# Tuning an antibody against the flavodoxin-like domain of ALT2

The target is the flavodoxin-like domain of ALT2, a bifunctional cytochrome P450/NADPH–P450 reductase from Alternaria alternata.

Target sequence: LAIVHASNSGTSEALAGLLASNAVDRGLGVKSISVANDIVEKLPRDVPVVIITASYNGEPSRNAADFVSWLKSTKQHELEGVRYAVFGCGHRDWASSLFAVPKLIDSLLSTNGAEQIAQMGTSDTGGSTDIYSDFEDWTTKFL

Starting antibody Fv: VH: QVQLVQSGAEVKKPGASVKVSCKASGYTFIDFATHWVRQAPGQGLEWMGYIYLKKGETKYNEKFKGKATMTSDTSASTAYMELSSLRSDDTAVYYCARTAEYKRSFAYWGQGTTVTVSS VL: DIVMTQSPSTLSASVGDRVTITCKASQSISFLLAWYQQKPGKAPKLLISDASTLQSGVPSRFSGSGSGTEFTLTISSLQPDDFATYFCQQHFKYPFTFGQGTKLEIK

The two are predicted to dock like this:
């Protein structure tokens, strides 16, 4: 399992830590935990990749900007062999543009040959639970 | 205003059962999990579990599986916790709690229900 | 289960003092730590979430810091109303766990 995270607030990093801890409890190996900009052109094909991101006024976090730009430049079939799932963090201050970046990443990965292993997860913030509980529920579907 | 109002103190004999209630107001009851926390006399706090209607979930701390049963009545906006086969070491104050919005910290607490188990 | 260890167990201080209470986690909990104040006969009151986010209505003399495994609660100028027991709690992973408490006594 490889985990990729990006946010301005550190929330995606906390979720990455939570996933890593839960994966180990389930007896799964965690190959890496990486900031999105640090894995430009380096998505692994030997393990599934979980990508945890947020939108800030419709734009990627600072530490995902290069990663998103790279994905936009990829060609058909370039990402074949990549298996992935995307989780979109809600940001309360940017309600009008929630999930724009996670949706874009999900679409670009699929369009360029990667295989989605679970539908994109989100935290909808309808007042029911917090983002950490929504994330855990989503990861339970594929761990 | 969010409020959690619990049922009154209980005195029970060993082997009996008790059912503590927690009536919620000021928010949409099904939208938040109701958590239960106990505090034995002179001791710290222990998380017992939650019930969460919107997801149809109940989660228990392993320590309290088989001891506690958490239920609810949505029409009354009320959560319940039943303790079975009471022993003297079940003597404690039992709180219900609700999380802060978007977090798993407990921003709202009931006033507590003292359960005393004595011979 | 993640063990939360507070220090000191009891702290005596005077009005106006700066006091610090420490909480250690047995594994990383990121910044997902809360602090509570509890007075005798009352329910706990949330002071701080996410290590450093002050709850609405809590006086600004309270502050929190830390991440990973070490966290602190600081009261910058102790007031008589601050006599209480303080608990930390990790809200990172179930089962949620609390520190054993720190009793703050005012001289």
């Amino acid at each position: 399992l490889a985990i990729v995270h990006a946010s301005n607030s550190g929330t995606s990093e906390a979720l990455a830590g939570l996933l890593a801890s839960n994966a180990v409890d389930r007896g799964l190996g965690v190959k890496s935990i990486s900031v999105a900009n640090d894995i430009v052109e380096k998505l692994p094909r030997d393990v599934p990749v979980v990508i945890i991101t947020a939108s800030y006024n419709g734009e990627p976090s600072r530490n995902a900007a290069d990663f998103v730009s790279w994905l936009k430049s990829t060609k058909q079939h370039e990402l074949e062999g990549v298996r992935y799932a995307v989780f979109g963090c809600g940001h309360r201050d940017w309600a009008s543009s929630l999930f724009a970046v996670p949706k874009l990443i999900d679409s670009l990965l699929s369009t360029n040959g990667a295989e989605q292993i679970a539908q994109m997860g989100t935290s909808d913030t309808g007042g029911s639970t917090d983002i950490y509980s929504d994330f855990e529920d989503w990861t339970t579907k594929f761990l | 205003q969010v409020q959690l109002v619990q049922s009154g103190a209980e005195v029970k004999k060993p082997g009996a059962s008790v059912k503590v209630s927690c009536k919620a107001s000021g928010y949409t009851f099904i939208d938040f999990a109701t958590h239960w926390v106990r505090q034995a006399p002179g001791q710290g706090l222990e998380w017992m579990g939650y019930i969460y209607l919107k997801k149809g979930e109940t989660k228990y701390n392993e320590k309290f599986k088989g001891k506690a049963t958490m239920t609810s009545d949505t029409s009354a906006s009320t959560a319940y916790m039943e303790l079975s086969s009471l022993r003297s070491d079940d003597t404690a104050v039992y709180y219900c709690a609700r999380t802060a919005e978007y977090k798993r910290s407990f921003a709202y607490w009931g006033q507590g229900t003292t359960v005393t188990v004595s011979s | 289960d993640i063990v939360m260890t507070q220090s000191p167990s009891t702290l005596s201080a005077s009005v106006g003092d700066r006091v610090t209470i420490t909480c250690k986690a047995s594994q990383s909990i990121s910044f997902l730590l809360a602090w509570y104040q509890q007075k005798p006969g009352k329910a706990p009151k949330l002071l701080i979430s996410d290590a450093s986010t002050l709850q609405s209505g809590v006086p600004s003399r309270f502050s929190g810091s830390g991440s990973g495994t070490e966290f602190t609660l600081t009261i910058s100028s102790l007031q008589p109303d601050d006599f209480a027991t303080y608990f930390c709690q990790q809200h990172f992973k179930y089962p949620f766990t609390f520190g054993q408490g720190t009793k703050l006594e005012i001289k």

The prefixes H: and L: mark the antibody's heavy and light chains, and residues without a prefix belong to the target. Numbering runs sequentially along each chain, without an antibody numbering scheme.

The site has two parts. The light chain lies along a helix running from G10 to D25. The heavy chain meets a loop, T125 to D130, and the acidic helix that follows, where H:R104 pairs with D130 and E136. The structures and binding effects described here are computed, and none has been measured.

Each variant is built on the incumbent, the best design so far.

## 1. H:D31Y and H:K54L

Is binding gained or reduced with H:D31Y and H:K54L? Prediction: reduced.

Both original residues, in CDR-H1 and CDR-H2 respectively, only graze S128. The tyrosine does no more, and the leucine has no lasting contact. Two charged side chains thus become greasier without finding anything to bury against, which may explain the loss. The starting design stays.

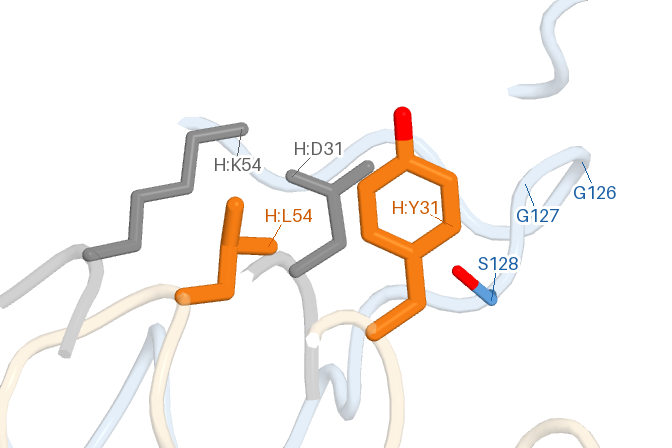
H:D31Y and H:K54L near G126, G127 and S128, with old side chains gray, new ones orange and target residues blue. Dashes in these pictures mark polar contacts in a single prediction; the text counts only contacts that most of the models share.

## 2. H:K55H and L:Y94N

Is binding impaired by H:K55H and L:Y94N? Prediction: no, it's preserved.

In CDR-H2, H:K55 forms salt bridges with D134 and D137. Histidine rests against both and hydrogen-bonds to D134, perhaps making up for the lost charge pairing. In CDR-L3, L:Y94N gives up only faint contact with S133 and E136. Neither mutation is kept.

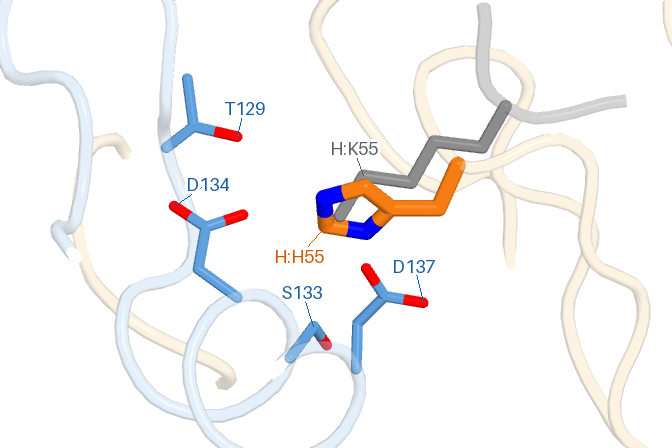
H:K55H beside T129, S133, D134 and D137.

## 3. H:D31S and H:E57H

Will H:D31S and H:E57H let the antibody engage the target more strongly? Prediction: no, about as strongly.

The serine skims S128 just as the aspartate does. Histidine removes an unfavorable pairing of negative charges between H:E57, in CDR-H2, and D137. However, H:R104 loses its salt bridge to D130, and the effects may cancel. The incumbent is unchanged.

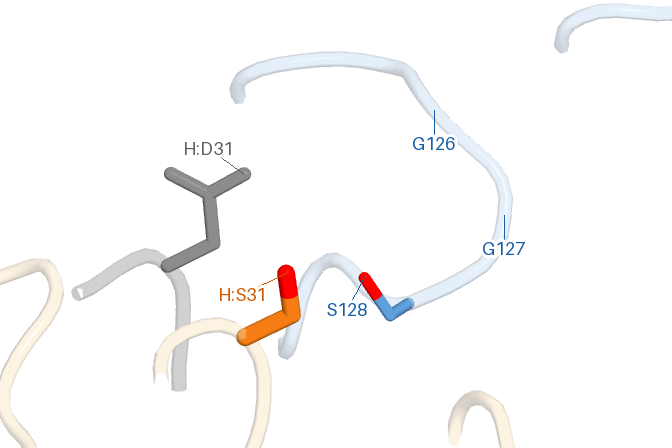
H:D31S near G126, G127 and S128.

## 4. H:F32Y and H:R104K

Does the variant with H:F32Y and H:R104K bind less or more avidly than the incumbent? Prediction: far less avidly.

In the incumbent, H:F32 of CDR-H1 merely brushes S128. H:R104 of CDR-H3 bridges D130 and E136, lies against Y132 and hydrogen-bonds to S133. Lysine keeps the charge but lacks arginine's broad, flat head, making it the likelier culprit. The variant cannot be placed reliably on the target, so its contacts are unknown, and it is dropped.

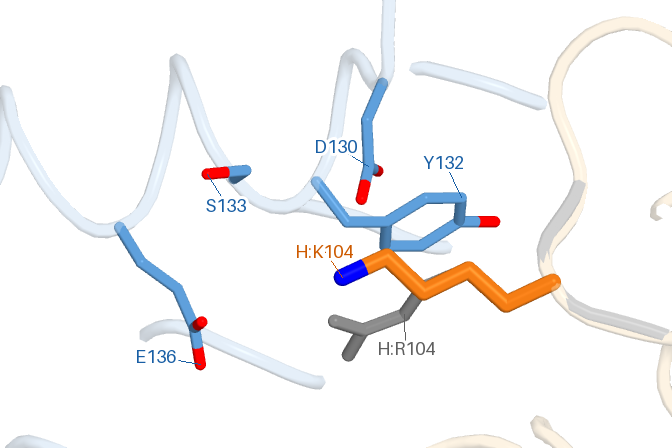
H:R104K with D130, Y132, S133 and E136, the old binder overlaid on the new pose.

## 5. H:E57K and H:Y102G

Do H:E57K and H:Y102G bring a gain or a reduction in binding? Prediction: neither; it's essentially unchanged.

The lysine turns repulsion from D137 into a salt bridge. In CDR-H3, glycine gives up the tyrosine's packing against T125 and only skirts G127, T129, I131 and Y132. The bridge from H:R104 to D130 also goes, so gains and losses may balance. Neither mutation carries forward.

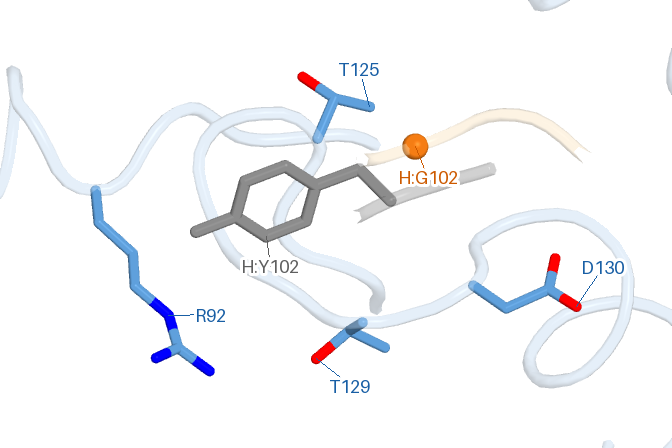
H:Y102G near R92, T125, T129 and D130.

## 6. H:A33S and L:H91Y

Do H:A33S and L:H91Y impair binding? Prediction: yes, it's impaired.

Neither position, one in CDR-H1 and one in CDR-L3, holds a steady contact with the target before or after. The effect is presumably indirect, through the support these residues give their loops: H:R104 loses its bridge to D130, and L:K93 its packing against L18. The starting design remains the incumbent.

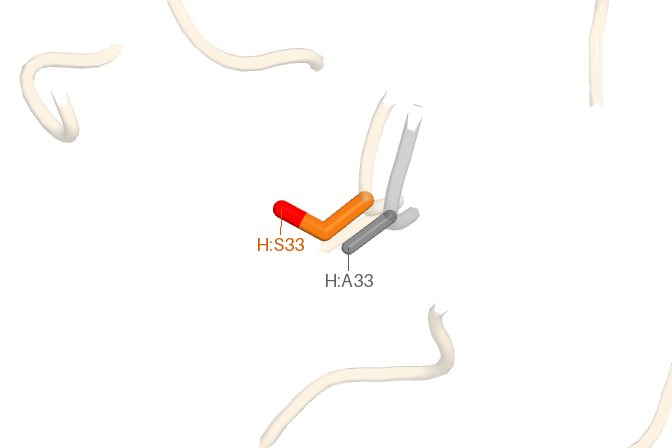
H:A33S, with the old binder overlaid on the new pose and no target residue near enough to draw.

## 7. H:Y52H and H:Y102G

Will H:Y52H and H:Y102G make the antibody hold the target more strongly? Prediction: yes, more strongly.

In CDR-H2, H:Y52 grazes T129, while the histidine has no lasting partner. H:G102 again gives up T125 and lightly meets T129 and D130. Elsewhere, H:D31 settles against S128 and H:K55 loses its bridge to D134. These contacts do not readily explain the gain, though less bulk may let the target loop seat differently. Both mutations enter the new incumbent.

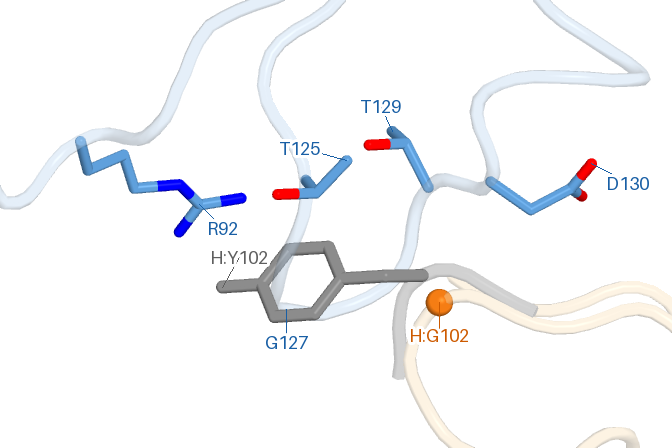
H:Y102G among R92, T125, G127, T129 and D130.

## 8. H:K55H and L:F92L

With H:K55H and L:F92L, does the antibody bind less or more avidly than the incumbent? Prediction: less avidly.

Histidine exchanges the D137 salt bridge for a hydrogen bond and leans on T129. In CDR-L3, L:F92 covers G17 and L18, whereas leucine reaches A14 instead. Glycine leaves a flat patch on a helix that suits a ring, so losing the ring is a plausible cost, especially as variant 2 tolerates H:K55H. The incumbent stays.

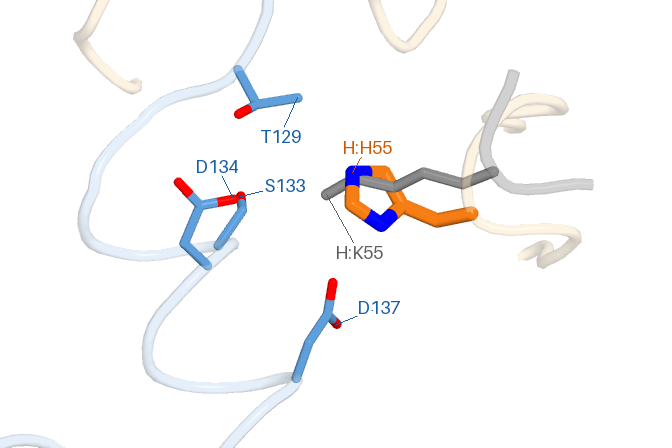
H:K55H with T129, S133, D134 and D137.

## 9. H:G102R and L:F92L

Is binding gained or reduced with H:G102R and L:F92L? Prediction: reduced.

Where glycine hardly meets the target, arginine lies along T125, G126 and G127 and hydrogen-bonds to the T125 backbone. The leucine keeps L18 but leaves G17 uncovered. A second setback involving L:F92L points toward the missing ring, although neither variant isolates it. Both mutations are discarded.

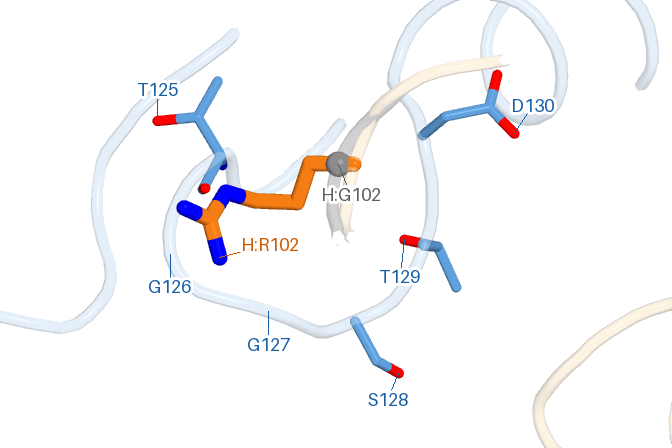
H:G102R along the target loop from T125 to D130.

## 10. H:K55Y and H:G102S

Is binding impaired by H:K55Y and H:G102S? Prediction: yes, severely.

Serine adds a hydrogen bond to the T125 backbone that glycine lacks. The tyrosine, however, forfeits the D137 salt bridge and finds no replacement, while H:R104 loses its bridge to D130 and its bond to S133. Weaker charge pairing with this acidic surface probably outweighs the one new bond. The incumbent holds.

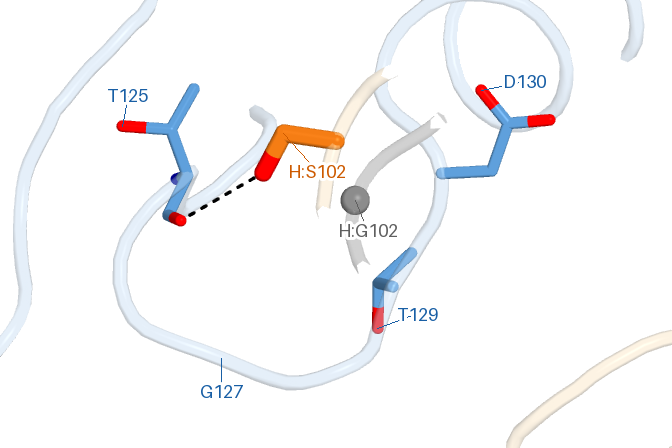
H:G102S near T125, G127, T129 and D130.

## 11. L:L32R and L:K93H

Will L:L32R and L:K93H let the antibody engage more strongly? Prediction: no, far less strongly.

In the incumbent, L:L32 of CDR-L1 sits against Y132. L:K93 of CDR-L3 lies on L18, hydrogen-bonds to S21 and pairs with D25. The variant has no dependable modelled arrangement, so any explanation is tentative: arginine puts charge into a hydrophobic contact, and histidine lacks lysine's reach and reliable charge. Neither is kept.

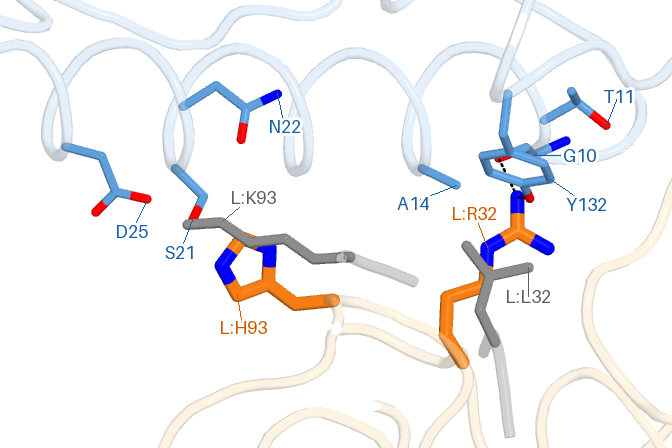
L:K93H and L:L32R with target residues including A14, S21, D25 and Y132.

## 12. L:S30V and L:F31S

Does the variant carrying L:S30V and L:F31S bind less or more avidly than the incumbent? Prediction: much less avidly.

Both positions are in CDR-L1. Valine keeps the A14 contact that L:S30 makes, but shrinking L:F31 to serine removes its packing against G10 and A14. Uncovering that end of the helix is a likely cost, and H:R104 also loses its bond to S133. The variant is set aside.

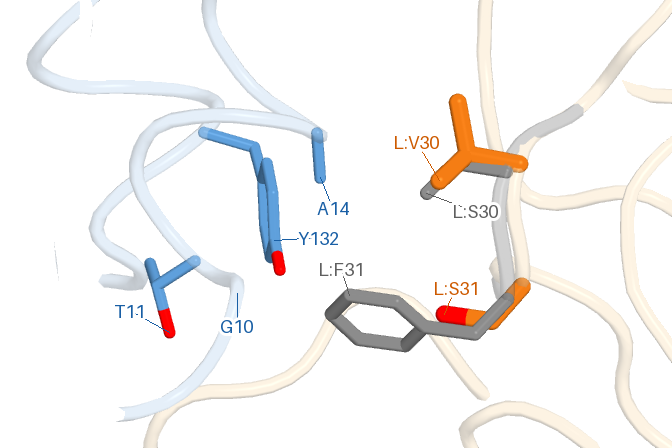
L:F31S and L:S30V beside G10, T11, A14 and Y132.

## 13. H:E57K and H:T58I

Does binding rise or fall with H:E57K and H:T58I? Prediction: neither; it stays about level.

Lysine again replaces repulsion from D137 with a salt bridge, while its CDR-H2 neighbor stays off the target as either threonine or isoleucine. The new bridge brings no evident benefit, perhaps because water competes for charges at the edge of an interface. The incumbent remains.

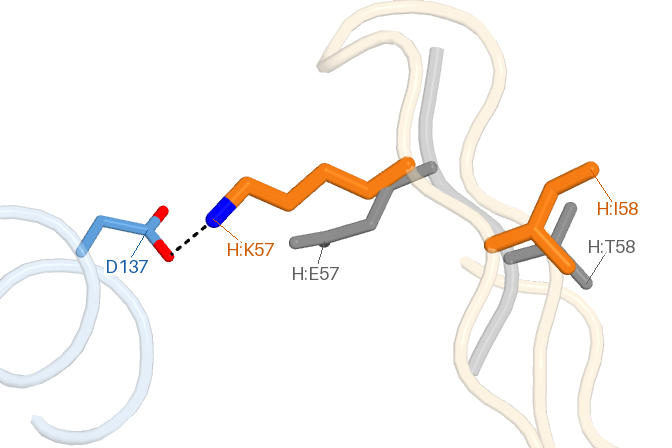
H:E57K and H:T58I near D137.

## 14. H:G102Y and L:S30Y

Do H:G102Y and L:S30Y impair binding? Prediction: not at all; it's slightly enhanced.

Restoring H:Y102 replaces glycine's glancing contacts with packing against T125 and G127. L:Y30 spreads across E13, A14 and G17, where serine reaches only A14. Both rings cover more of the target, and either could supply the small gain. This variant becomes the incumbent, with H:Y52H still in place.

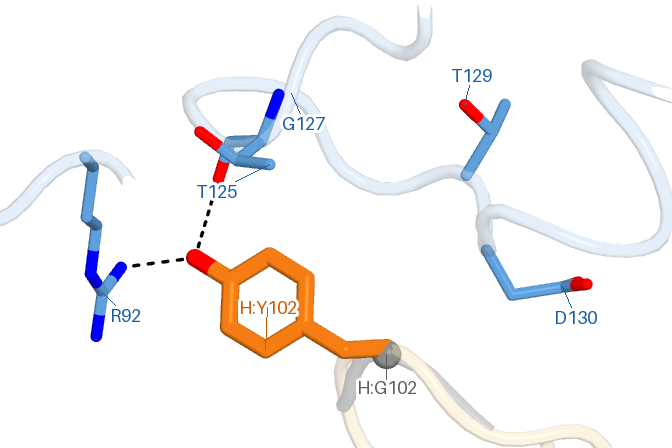
H:G102Y among R92, T125, G127, T129 and D130.

## 15. H:F32N and H:K103H

Will H:F32N and H:K103H make the antibody grip more strongly? Prediction: no, less strongly.

H:F32 now rests against S128, which the smaller, polar asparagine scarcely reaches. In CDR-H3, H:K103 and its histidine replacement both just brush D130, but neighboring H:R104 loses its bridge to that residue. Either loss may matter, despite a new salt bridge between H:E101 and R92. Neither mutation is retained.

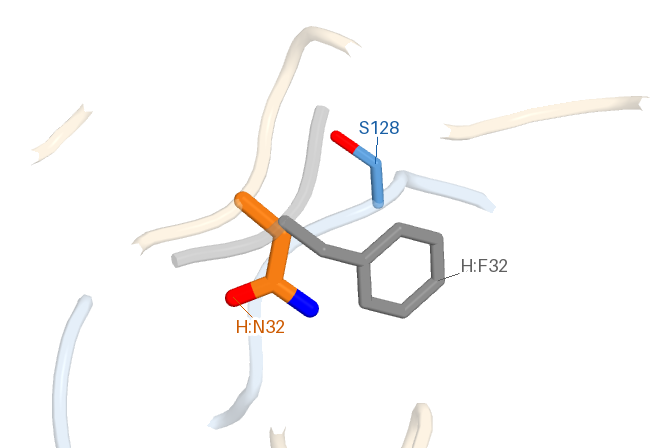
H:F32N beside S128.

## 16. L:Y30V and L:L32I

Given L:Y30V and L:L32I, does the antibody bind less or more avidly than the incumbent? Prediction: less avidly.

Valine only skims the E13, A14 and G17 patch that tyrosine covers. Isoleucine preserves leucine's contact with Y132 and adds A14, so the lost ring looks the likelier cause. Heavy-chain salt bridges to D130 and D137 also disappear, which clouds that reading. The incumbent stays.

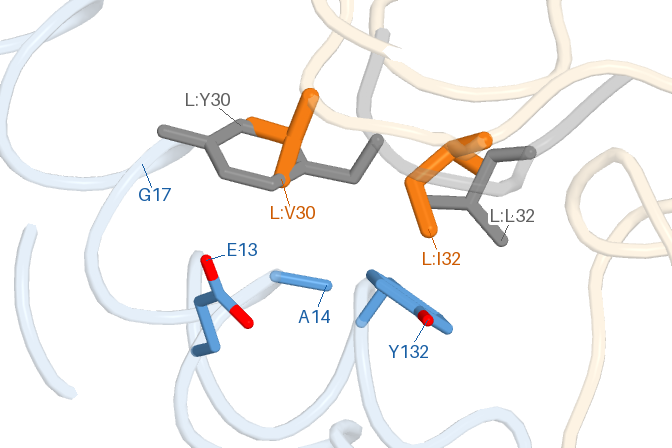
L:Y30V and L:L32I with E13, A14, G17 and Y132.

## 17. L:F31H and L:F92W

Is binding gained or reduced with L:F31H and L:F92W? Prediction: gained, slightly.

Tryptophan keeps phenylalanine's hold on G17 and L18 and adds a hydrogen bond to the A14 backbone. Histidine loosens the packing of L:F31 against T11 and A14 to a light touch. Meanwhile, H:F32 gains contact with G127, and H:Y102 forms a backbone-to-backbone hydrogen bond with it. The additions seem to outweigh the loss, and both mutations join the incumbent.

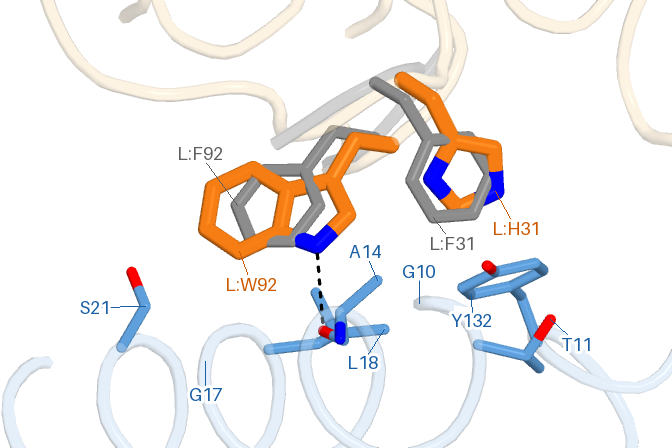
L:F92W and L:F31H with target residues including G10, T11, A14, G17 and L18.

## 18. H:T58I and H:E101P

Is binding impaired by H:T58I and H:E101P? Prediction: no, it's preserved.

H:T58I again makes no lasting contact, and in CDR-H3 proline grazes G127 much as glutamate does. Neither side chain appears to carry much of the interface, and the loop seems to tolerate proline's rigidity. With no clear gain, the incumbent stands.

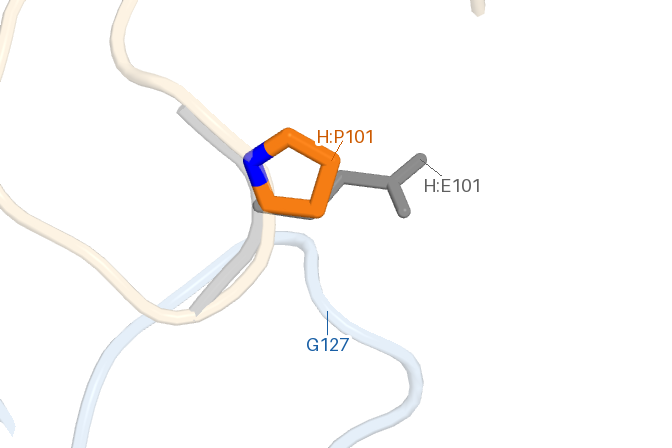
H:E101P near G127.

## 19. H:D31Y and L:L32A

Will H:D31Y and L:L32A let the antibody engage the target more strongly? Prediction: no, far less strongly.

H:D31 sits against S128 and L:L32 against Y132, and both contacts fade in the variant. Alanine is probably too short to support Y132, while tyrosine may fit poorly beside the target loop. New hydrogen bonds from H:Y102 to R92, T125 and T129 do not rescue the variant, and it is dropped.

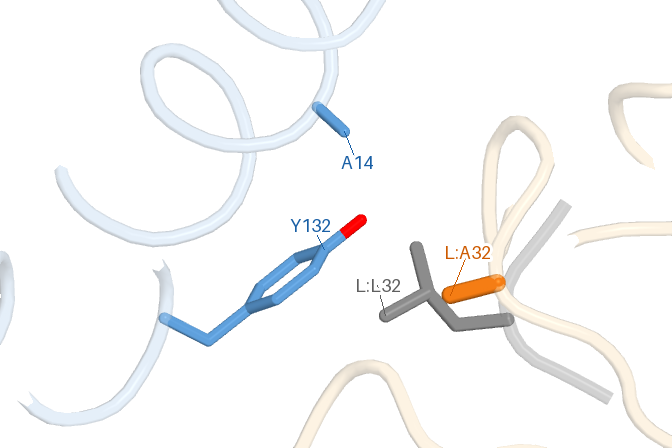
L:L32A beside A14 and Y132.

## The resulting design

The best design is variant 17, which is predicted to bind far better than the start. It carries H:Y52H, L:S30Y, L:F31H and L:F92W, with H:Y102 restored after a spell as glycine.

Final sequence: VH: QVQLVQSGAEVKKPGASVKVSCKASGYTFIDFATHWVRQAPGQGLEWMGYIHLKKGETKYNEKFKGKATMTSDTSASTAYMELSSLRSDDTAVYYCARTAEYKRSFAYWGQGTTVTVSS VL: DIVMTQSPSTLSASVGDRVTITCKASQSIYHLLAWYQQKPGKAPKLLISDASTLQSGVPSRFSGSGSGTEFTLTISSLQPDDFATYFCQQHWKYPFTFGQGTKLEIK

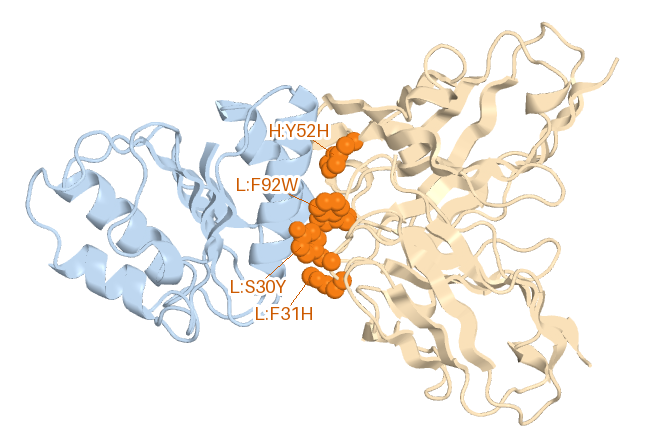
The final complex, with the target pale blue, the antibody pale orange and side chains that differ from the start as orange spheres.

## What this target wants

Because the mutations come in pairs, preferences at single positions are inferences.

Along the first helix, the predictions favor broad aromatic side chains: L:Y30 over E13, A14 and G17, and L:W92 over G17 and L18. Between variants with histidine and serine in place of L:F31, only the one keeping a ring fares well. The long, positive L:K93 completes this side by reaching L18, S21 and D25.

On the acidic side, they favor keeping H:R104 for D130, Y132 and E136, with hydrophobic L:L32 also against Y132. H:K55 supplies a partner for D137, and a second lysine in place of H:E57 brings no clear benefit. The target loop is cradled by H:D31, H:F32 and H:Y102, though glycine is workable at the last of these. H:H52 accompanies a clear predicted gain without a direct contact to explain it.

The predictions argue against trading the light chain's helix-facing rings for small or aliphatic residues, replacing L:L32 or H:F32, putting tyrosine in place of H:D31 or H:K55, and disturbing H:R104 or L:K93. They favor preserving this packing and charge pairing over collecting extra hydrogen bonds at their expense.